Designing an antibody against a Rhodospirillales C_GCAxxG_C_C family protein

The target is a C_GCAxxG_C_C family protein from Rhodospirillales: MSERIETAIEIFGPENCNCSQAVAVAFGEDVGMEKPMAMDVARGFGGGIGRFGLTCGAVTGALMILGLKVSKDEPDEKKAKAKAYEMAGEFRTKFEARHGTMECKSLVGIDLSTEEGKKLNDEKKITRTLCPDFVRTAAEILDDMV

The starting antibody Fv, with each chain numbered sequentially: VH: QVQLQESGPGLVAPSQSLSITCTVSGFLLILNNINWVRQPPGKGLEWLGMIWGAGKTKYNSALKSRLSISKDNSKSQVFLKMNSLHTDDTARYYCARTRRGETDYWGQGTTLTVSS VL: DIVLTQSPASLSASVGETVTITCRASGNIFNLLAWYQQKQGKSPQLLVYSGSKLADGVPSRFSGSGSGTQYSLKINSLQPEDFGSYYCQHIGAKPHTFGGGTKLEIK

Backbone model:
Amino acid sequence: MSERIETAIEIFGPENCNCSQAVAVAFGEDVGMEKPMAMDVARGFGGGIGRFGLTCGAVTGALMILGLKVSKDEPDEKKAKAKAYEMAGEFRTKFEARHGTMECKSLVGIDLSTEEGKKLNDEKKITRTLCPDFVRTAAEILDDMV
Amino acid sequence: QVQLQESGPGLVAPSQSLSITCTVSGFLLILNNINWVRQPPGKGLEWLGMIWGAGKTKYNSALKSRLSISKDNSKSQVFLKMNSLHTDDTARYYCARTRRGETDYWGQGTTLTVSS
Amino acid sequence: DIVLTQSPASLSASVGETVTITCRASGNIFNLLAWYQQKQGKSPQLLVYSGSKLADGVPSRFSGSGSGTQYSLKINSLQPEDFGSYYCQHIGAKPHTFGGGTKLEIK
Repeated sequence: MSERIETAIEIFGPENCNCSQAVAVAFGEDVGMEKPMAMDVARGFGGGIGRFGLTCGAVTGALMILGLKVSKDEPDEKKAKAKAYEMAGEFRTKFEARHGTMECKSLVGIDLSTEEGKKLNDEKKITRTLCPDFVRTAAEILDDMV
Repeated sequence: QVQLQESGPGLVAPSQSLSITCTVSGFLLILNNINWVRQPPGKGLEWLGMIWGAGKTKYNSALKSRLSISKDNSKSQVFLKMNSLHTDDTARYYCARTRRGETDYWGQGTTLTVSS
Repeated sequence: DIVLTQSPASLSASVGETVTITCRASGNIFNLLAWYQQKQGKSPQLLVYSGSKLADGVPSRFSGSGSGTQYSLKINSLQPEDFGSYYCQHIGAKPHTFGGGTKLEIK
């Protein structure tokens, strides 16, 4: 649904939400996760897991949503694990087709964990320019899968 | 207005190298992906490789050892280099933009002839 | 790498007929497939992306369908301007590949 996609974009940024929180909040209701919990669980995944440039927050937020969807649909733990990995693989394939990688540092081209990277980001607004596109991609993929 | 324009040498000898420039306008290279595609005379389309907005590259597996794609975001230019040319590399060479899964704009292409 | 087997390689048809071109992938491509039309001497033009979504300005007589490894382009009520070559392409994280092409000729 395009409404969830636009919600993810609107949440990201001005309300002090990171990419993971934005995606988790936008889709959380549909998988039984209330907004306060989505904000709390996803908080540490911003900036590629606490600004260390690892997995993109939009991706980690999406994977949380997919895990909850599987739990709703599949009560058998062995089948649930297999399904969750299958859906993660599909998500990864689609995200990497669009952007080439899921790694935050590579996606934004700076190391946010260094003082130099943080200063450059503040001056040039790099994550503000690029990261909305990654949030939109993750939300678009989820809209088809949830 | 989105535009892509290829520019290359036209004629080169075998064993030499090719360098083609794709100059783009109407969009930012950091937010878009650029493909290189060639078409030998009378034959089908062959994907050569691409560069993602983030700068990652991927190449046609059969040609990977001879290809290099790079870009200059500030000049709005993407570069294709191919080494060790053969007469079989004679083709029309295109650059094309992919945005959100759509390869929607193509250059007009530039012809390369590899001949003694 | 993903190999696309496109068929038929050539097809003759009359104006007003309906034709179908197929594209079979060597592995699941999750609808990351595009269709192009190329008229002689021109650059390719996007018809369909994401397996079934029509590009802007493409007539509704064109339609794409399929999932997994099997995809089709259908052209209803052929018009004189529809004759030319057609290609499918995988648009994934793996190397992109084209099908071998289909030449659609007037009967």

All structures and binding effects here are computed, and would take experiments to confirm.

What happens with heavy W52->F and light F30->L together? The tryptophan hydrogen-bonds to the backbone of target A97 and lies against H99 and G100, while light F30 rests on target E90 and T93. Predicted affinity is about the same, so the starting design remains the baseline. Heavy F52 cannot make the hydrogen bond but covers target R98, H99 and G100, and light L30 keeps both neighbours. Heavy R100's salt bridge to target D133 and light A93's contact with target E96 also disappear, at no evident net cost.

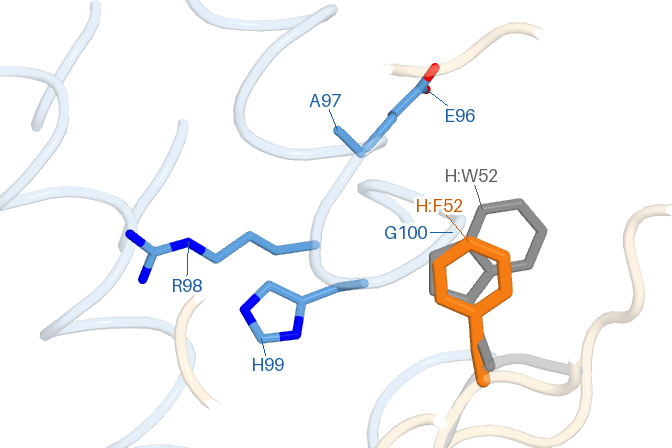
Heavy W52->F beside target A97 to G100, with the old side chain gray, the new one orange and target residues blue. Here and below, any dashes link polar atoms that lie close in one sampled model; the text follows the consensus of the predictions, so the two can differ.

How about heavy R100->G? In the baseline this arginine forms a salt bridge with target D133, but also lies against the like-charged R136. The variant is predicted to bind worse and is dropped. Glycine only grazes target A97 and R98. Losing the side chain's contacts, and perhaps loosening the loop, seems to outweigh any relief from repulsion.

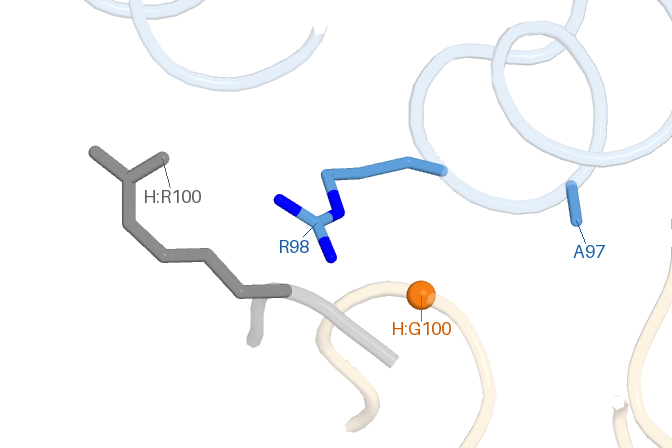
Heavy R100->G near target A97 and R98, with the old binder laid onto the new pose.

What do heavy I30->M, N33->G and A54->M do in combination? These residues respectively touch target L130, hydrogen-bond to the backbone of R98 and rest against L107. Predicted affinity falls sharply, and the baseline stays. Heavy M30 keeps its contact and heavy M54 spreads over target L107, V108, G109 and L130, but heavy G33 has no lasting partner. Heavy K56 loses its bond to the target backbone, and heavy W52's shifts from target A97 to R98. Disturbed hydrogen bonding is a plausible cause, though no single change can be blamed.

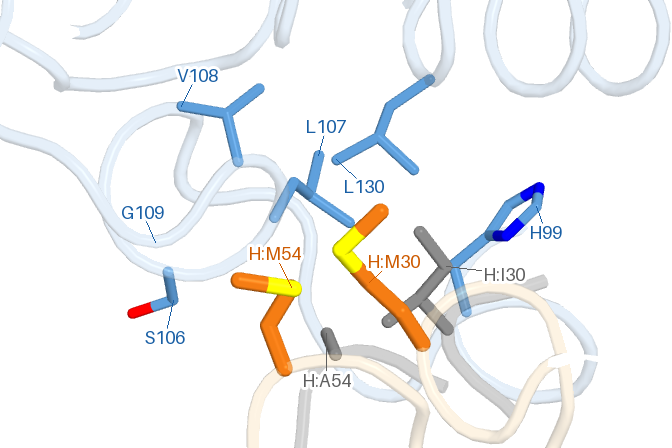
Heavy A54->M and I30->M near target L107, V108, G109 and L130.

And heavy A54->R alone, putting a long, charged side chain where alanine meets target L107? Predicted affinity falls, so alanine stays. The arginine hydrogen-bonds to the backbone of target L107, and light K53 gains a salt bridge with target D144, yet heavy I30 and L31 both come away from target L130. The new polar contacts probably fail to repay the lost hydrophobic ones.

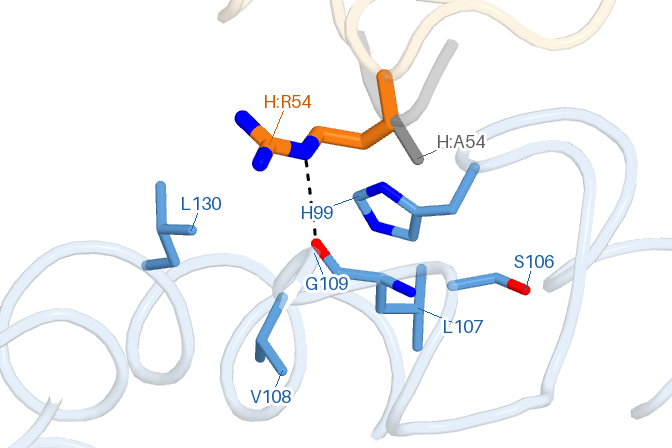
Heavy A54->R near target S106, L107 and L130.

What of light A93->P, in the third light-chain loop, where alanine touches target E96? This variant is predicted to bind better and becomes the baseline. Proline contacts target T93, E96 and A97, about one turn of helix. Its ring likely fits that surface more fully while also stiffening the loop.

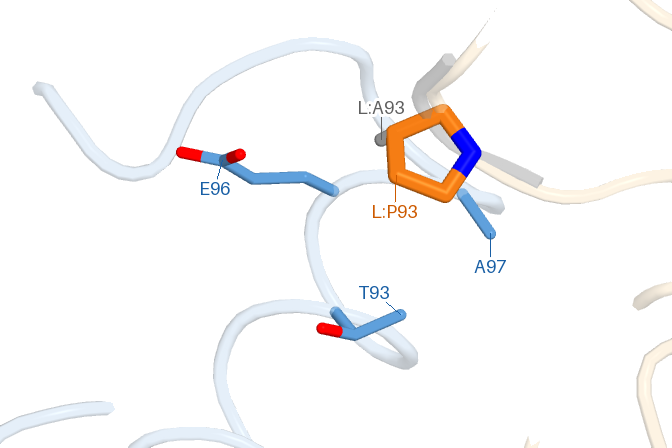
Light A93->P beside target T93, E96 and A97.

Suppose we pair heavy G101->W with light F30->S? The glycine just brushes target R98, and the phenylalanine lies on target E90 and T93. Predicted affinity falls, and neither change is kept. The tryptophan bonds to the backbone of target K94 and touches R98, T137, E140 and I141, and its neighbours gain contacts too. However, the serine hardly reaches the target, and heavy R99 loses the salt bridge it makes with target D133 in this baseline. Either loss could be responsible; an added bulky group does not guarantee a net gain.

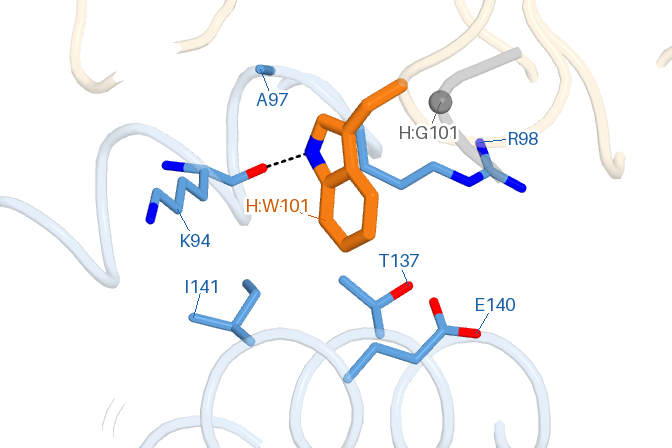
Heavy G101->W near target K94, R98, T137, E140 and I141.

What follows from heavy R99->K with light L32->A? The arginine pairs with target D133, and the leucine sits against target K94 and A97. The variant is predicted to bind far worse and is set aside. It cannot be placed on the target with confidence, so there are no new contacts to interpret. Lysine keeps the charge but lacks arginine's forked hydrogen-bonding group, and alanine removes most of a hydrophobic side chain; either or both might matter.

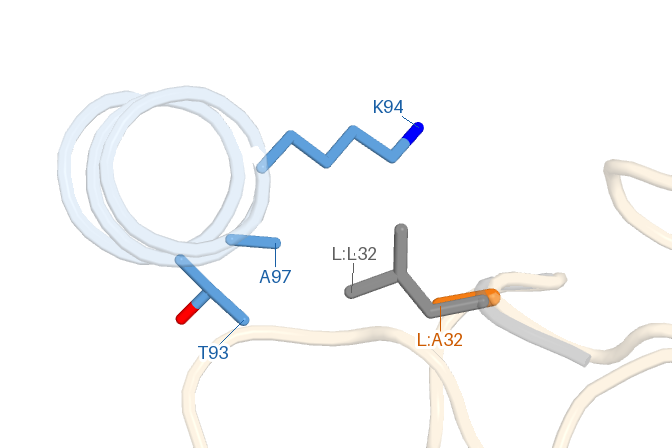
Light L32->A near target T93, K94 and A97, with the variant laid onto the earlier design's pose.

How do heavy K56->N, heavy R100->Y and light L32->V fare together? The lysine bonds to the backbone of target G100, the arginine lies against target R136, and the leucine touches target K94 and A97. Predicted affinity falls, leaving the baseline in place. The tyrosine meets target R98 and hydrogen-bonds to E140, but the asparagine makes only glancing contact and the valine trades target A97 for T93. Light P93 also loses target A97, and heavy R99 loses its salt bridge. These losses may outweigh the gains, though the three changes cannot be separated.

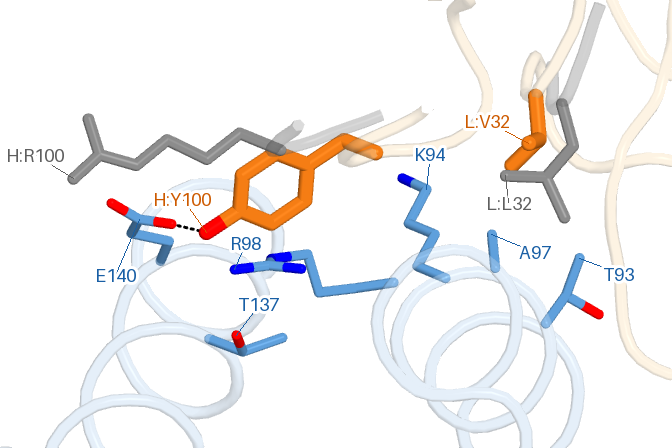
Heavy R100->Y and light L32->V near target T93, K94, A97, R98 and E140, with the old binder laid onto the new pose.

What about light L32->I alone, swapping the leucine on target K94 and A97 for its isomer? It is predicted to bind worse, so leucine stays. Isoleucine keeps both contacts and adds target T93, so the contacts do not explain the result. Branching next to the backbone may suit this spot less well than leucine's shape.

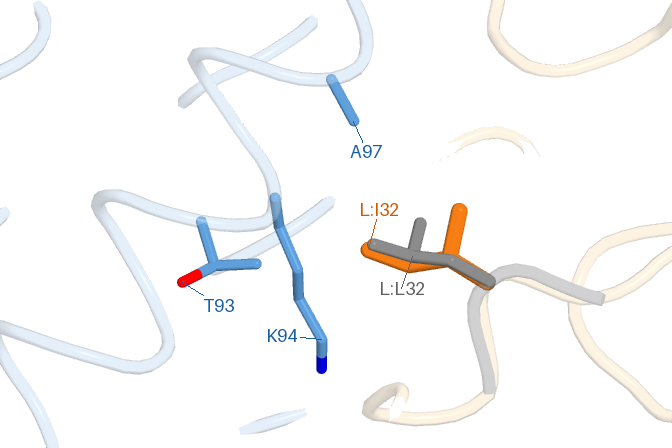
Light L32->I beside target T93, K94 and A97.

Where do heavy A54->N and K58->R take us? The alanine touches target L107, while the lysine has no steady partner on the target. Predicted affinity rises, and both changes enter the baseline. The asparagine hydrogen-bonds to the backbone of target H99, and the arginine still makes no lasting contact. A short polar side chain finding exposed backbone is an appealing explanation, but the gain belongs to the pair.

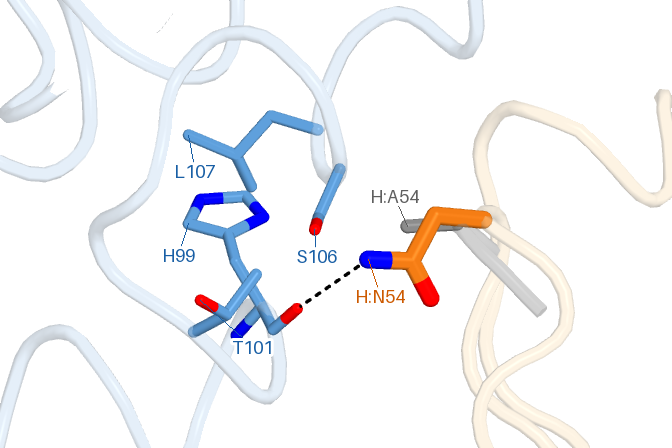
Heavy A54->N near target H99, T101, S106 and L107.

What if light P93->A restores the original residue where proline spans target T93, E96 and A97? Predicted affinity falls, and proline is retained. Alanine only skims target T93 and A97. The same preference in two backgrounds supports the idea that the ring's fit or rigidity matters.

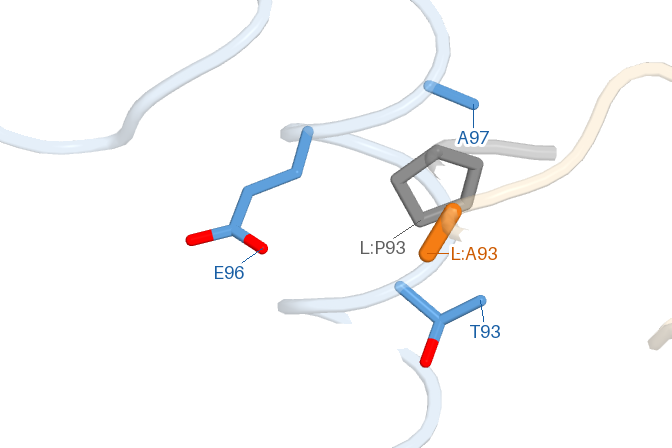
Light P93->A beside target T93, E96 and A97.

How does light F30->L behave by itself, replacing the ring that lies on target E90 and T93? Predicted affinity holds about level, and the baseline keeps phenylalanine. Leucine touches the same residues, which suggests that this contact does not require an aromatic ring.

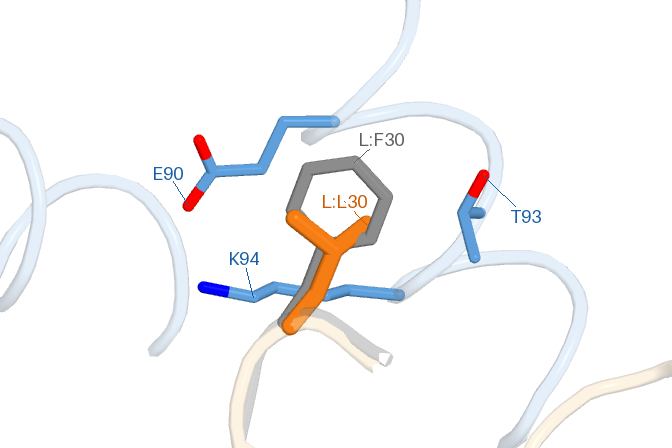
Light F30->L near target E90, T93 and K94.

What comes of combining heavy W52->F, heavy K56->I and light P95->S? The tryptophan now bonds to the backbone of target A97 and R98 and touches H99 and G100. The lysine bonds to the backbone of target G100, and the proline has no steady target contact. The variant is predicted to bind better, and all three changes join the baseline. Phenylalanine covers target R98, H99 and G100, isoleucine lies on G100 and T101, and serine stays clear. Light L32 lets go of target A97, while heavy R58 takes over the bond to the backbone of target G100. Hydrophobic cover with that bond preserved may explain the gain, though no change is tested alone.

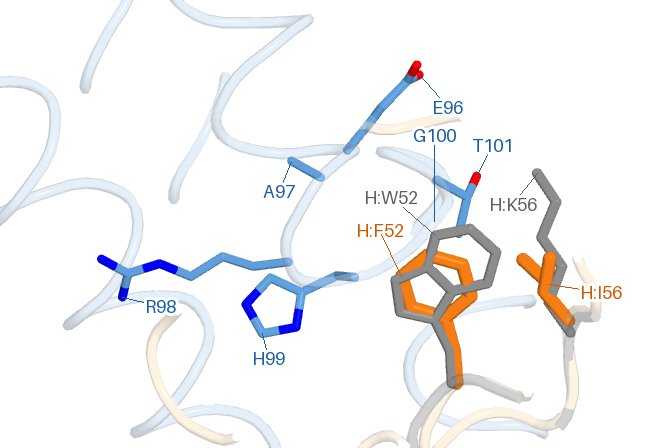
Heavy W52->F and K56->I beside target A97 to T101.

What does heavy N54->L do, where asparagine bonds to the backbone of target H99 and touches L107? Predicted affinity falls, so the baseline stands. Leucine keeps the contact with target L107 but cannot make the hydrogen bond, and heavy I30 and L31 lose target L130, as they did with arginine here. This position seems to suit a compact residue that leaves the neighbouring contacts intact.

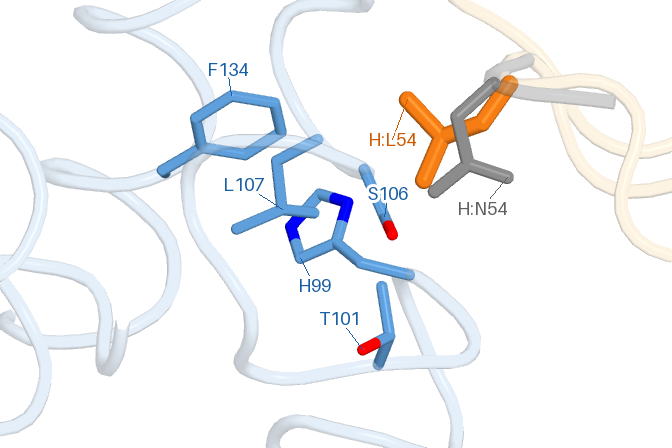
Heavy N54->L near target H99, T101, S106 and L107.

And light F30->W, a larger ring in place of the one on target E90 and T93? Predicted affinity is essentially unchanged, and phenylalanine stays. Tryptophan finds the same partners, so the extra area apparently has little to engage.

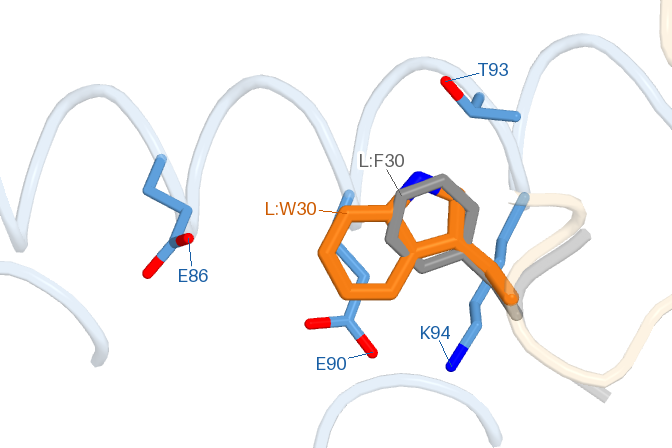
Light F30->W near target E86, E90, T93 and K94.

What results from heavy N54->I with R100->D? The asparagine bonds to the backbone of target H99 and touches L107, and the arginine lies against the like-charged target R136. The pair is predicted to bind worse and is not kept. Isoleucine retains only target L107. Aspartate forms salt bridges with target R98 and R136 but sits near the acidic D133 and E140, while heavy R99 now lies close to target R136. Reversing the charge may just exchange one repulsion for others, and the lost hydrogen bond could also account for the result.

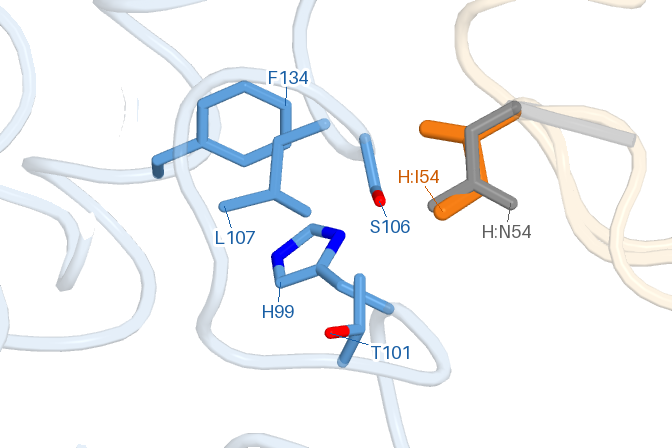
Heavy N54->I near target H99, T101, S106 and L107.

The best design overall carries heavy W52->F, A54->N, K56->I and K58->R with light A93->P and P95->S, and is predicted to bind far better than the start: VH: QVQLQESGPGLVAPSQSLSITCTVSGFLLILNNINWVRQPPGKGLEWLGMIFGNGITRYNSALKSRLSISKDNSKSQVFLKMNSLHTDDTARYYCARTRRGETDYWGQGTTLTVSS VL: DIVLTQSPASLSASVGETVTITCRASGNIFNLLAWYQQKQGKSPQLLVYSGSKLADGVPSRFSGSGSGTQYSLKINSLQPEDFGSYYCQHIGPKSHTFGGGTKLEIK

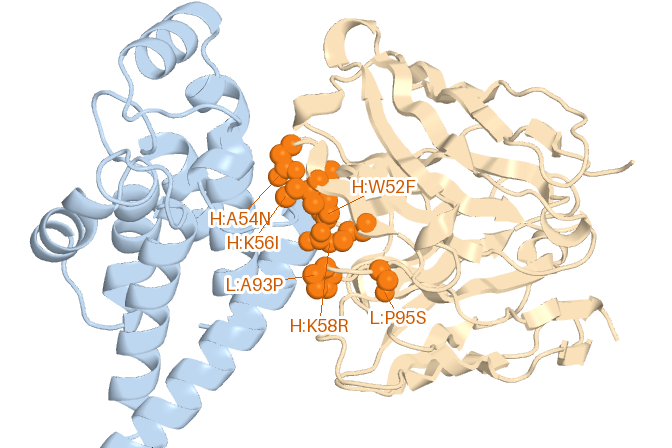
The final complex, with the target pale blue, the binder pale orange and side chains that differ from the start as orange spheres.

So what does this target want? Along target R98 to T101, the predictions favor hydrogen bonds to the backbone, from heavy N33, N54 and R58, alongside hydrophobic cover from heavy F52 and I56. Several of these arrived together, so their individual worth is uncertain. Nonpolar heavy I30 and L31 cover target L130, and both single changes that displaced them lowered predicted affinity.

On the target helix from E90 to A97, the predictions favor proline at light 93, the best-supported gain, and leucine at light 32. Light 30 accepts leucine, phenylalanine or tryptophan about equally. Near target D133 and R136, they favor keeping heavy R99 for its salt bridge and heavy R100 despite the nearby like charge.

The changes to avoid, on these predictions, are bulky residues at heavy 54, glycine at heavy 100 and isoleucine at light 32. Shrinking heavy N33 or light L32, or replacing heavy R99, is suspect too, though those changes were only tried in combination.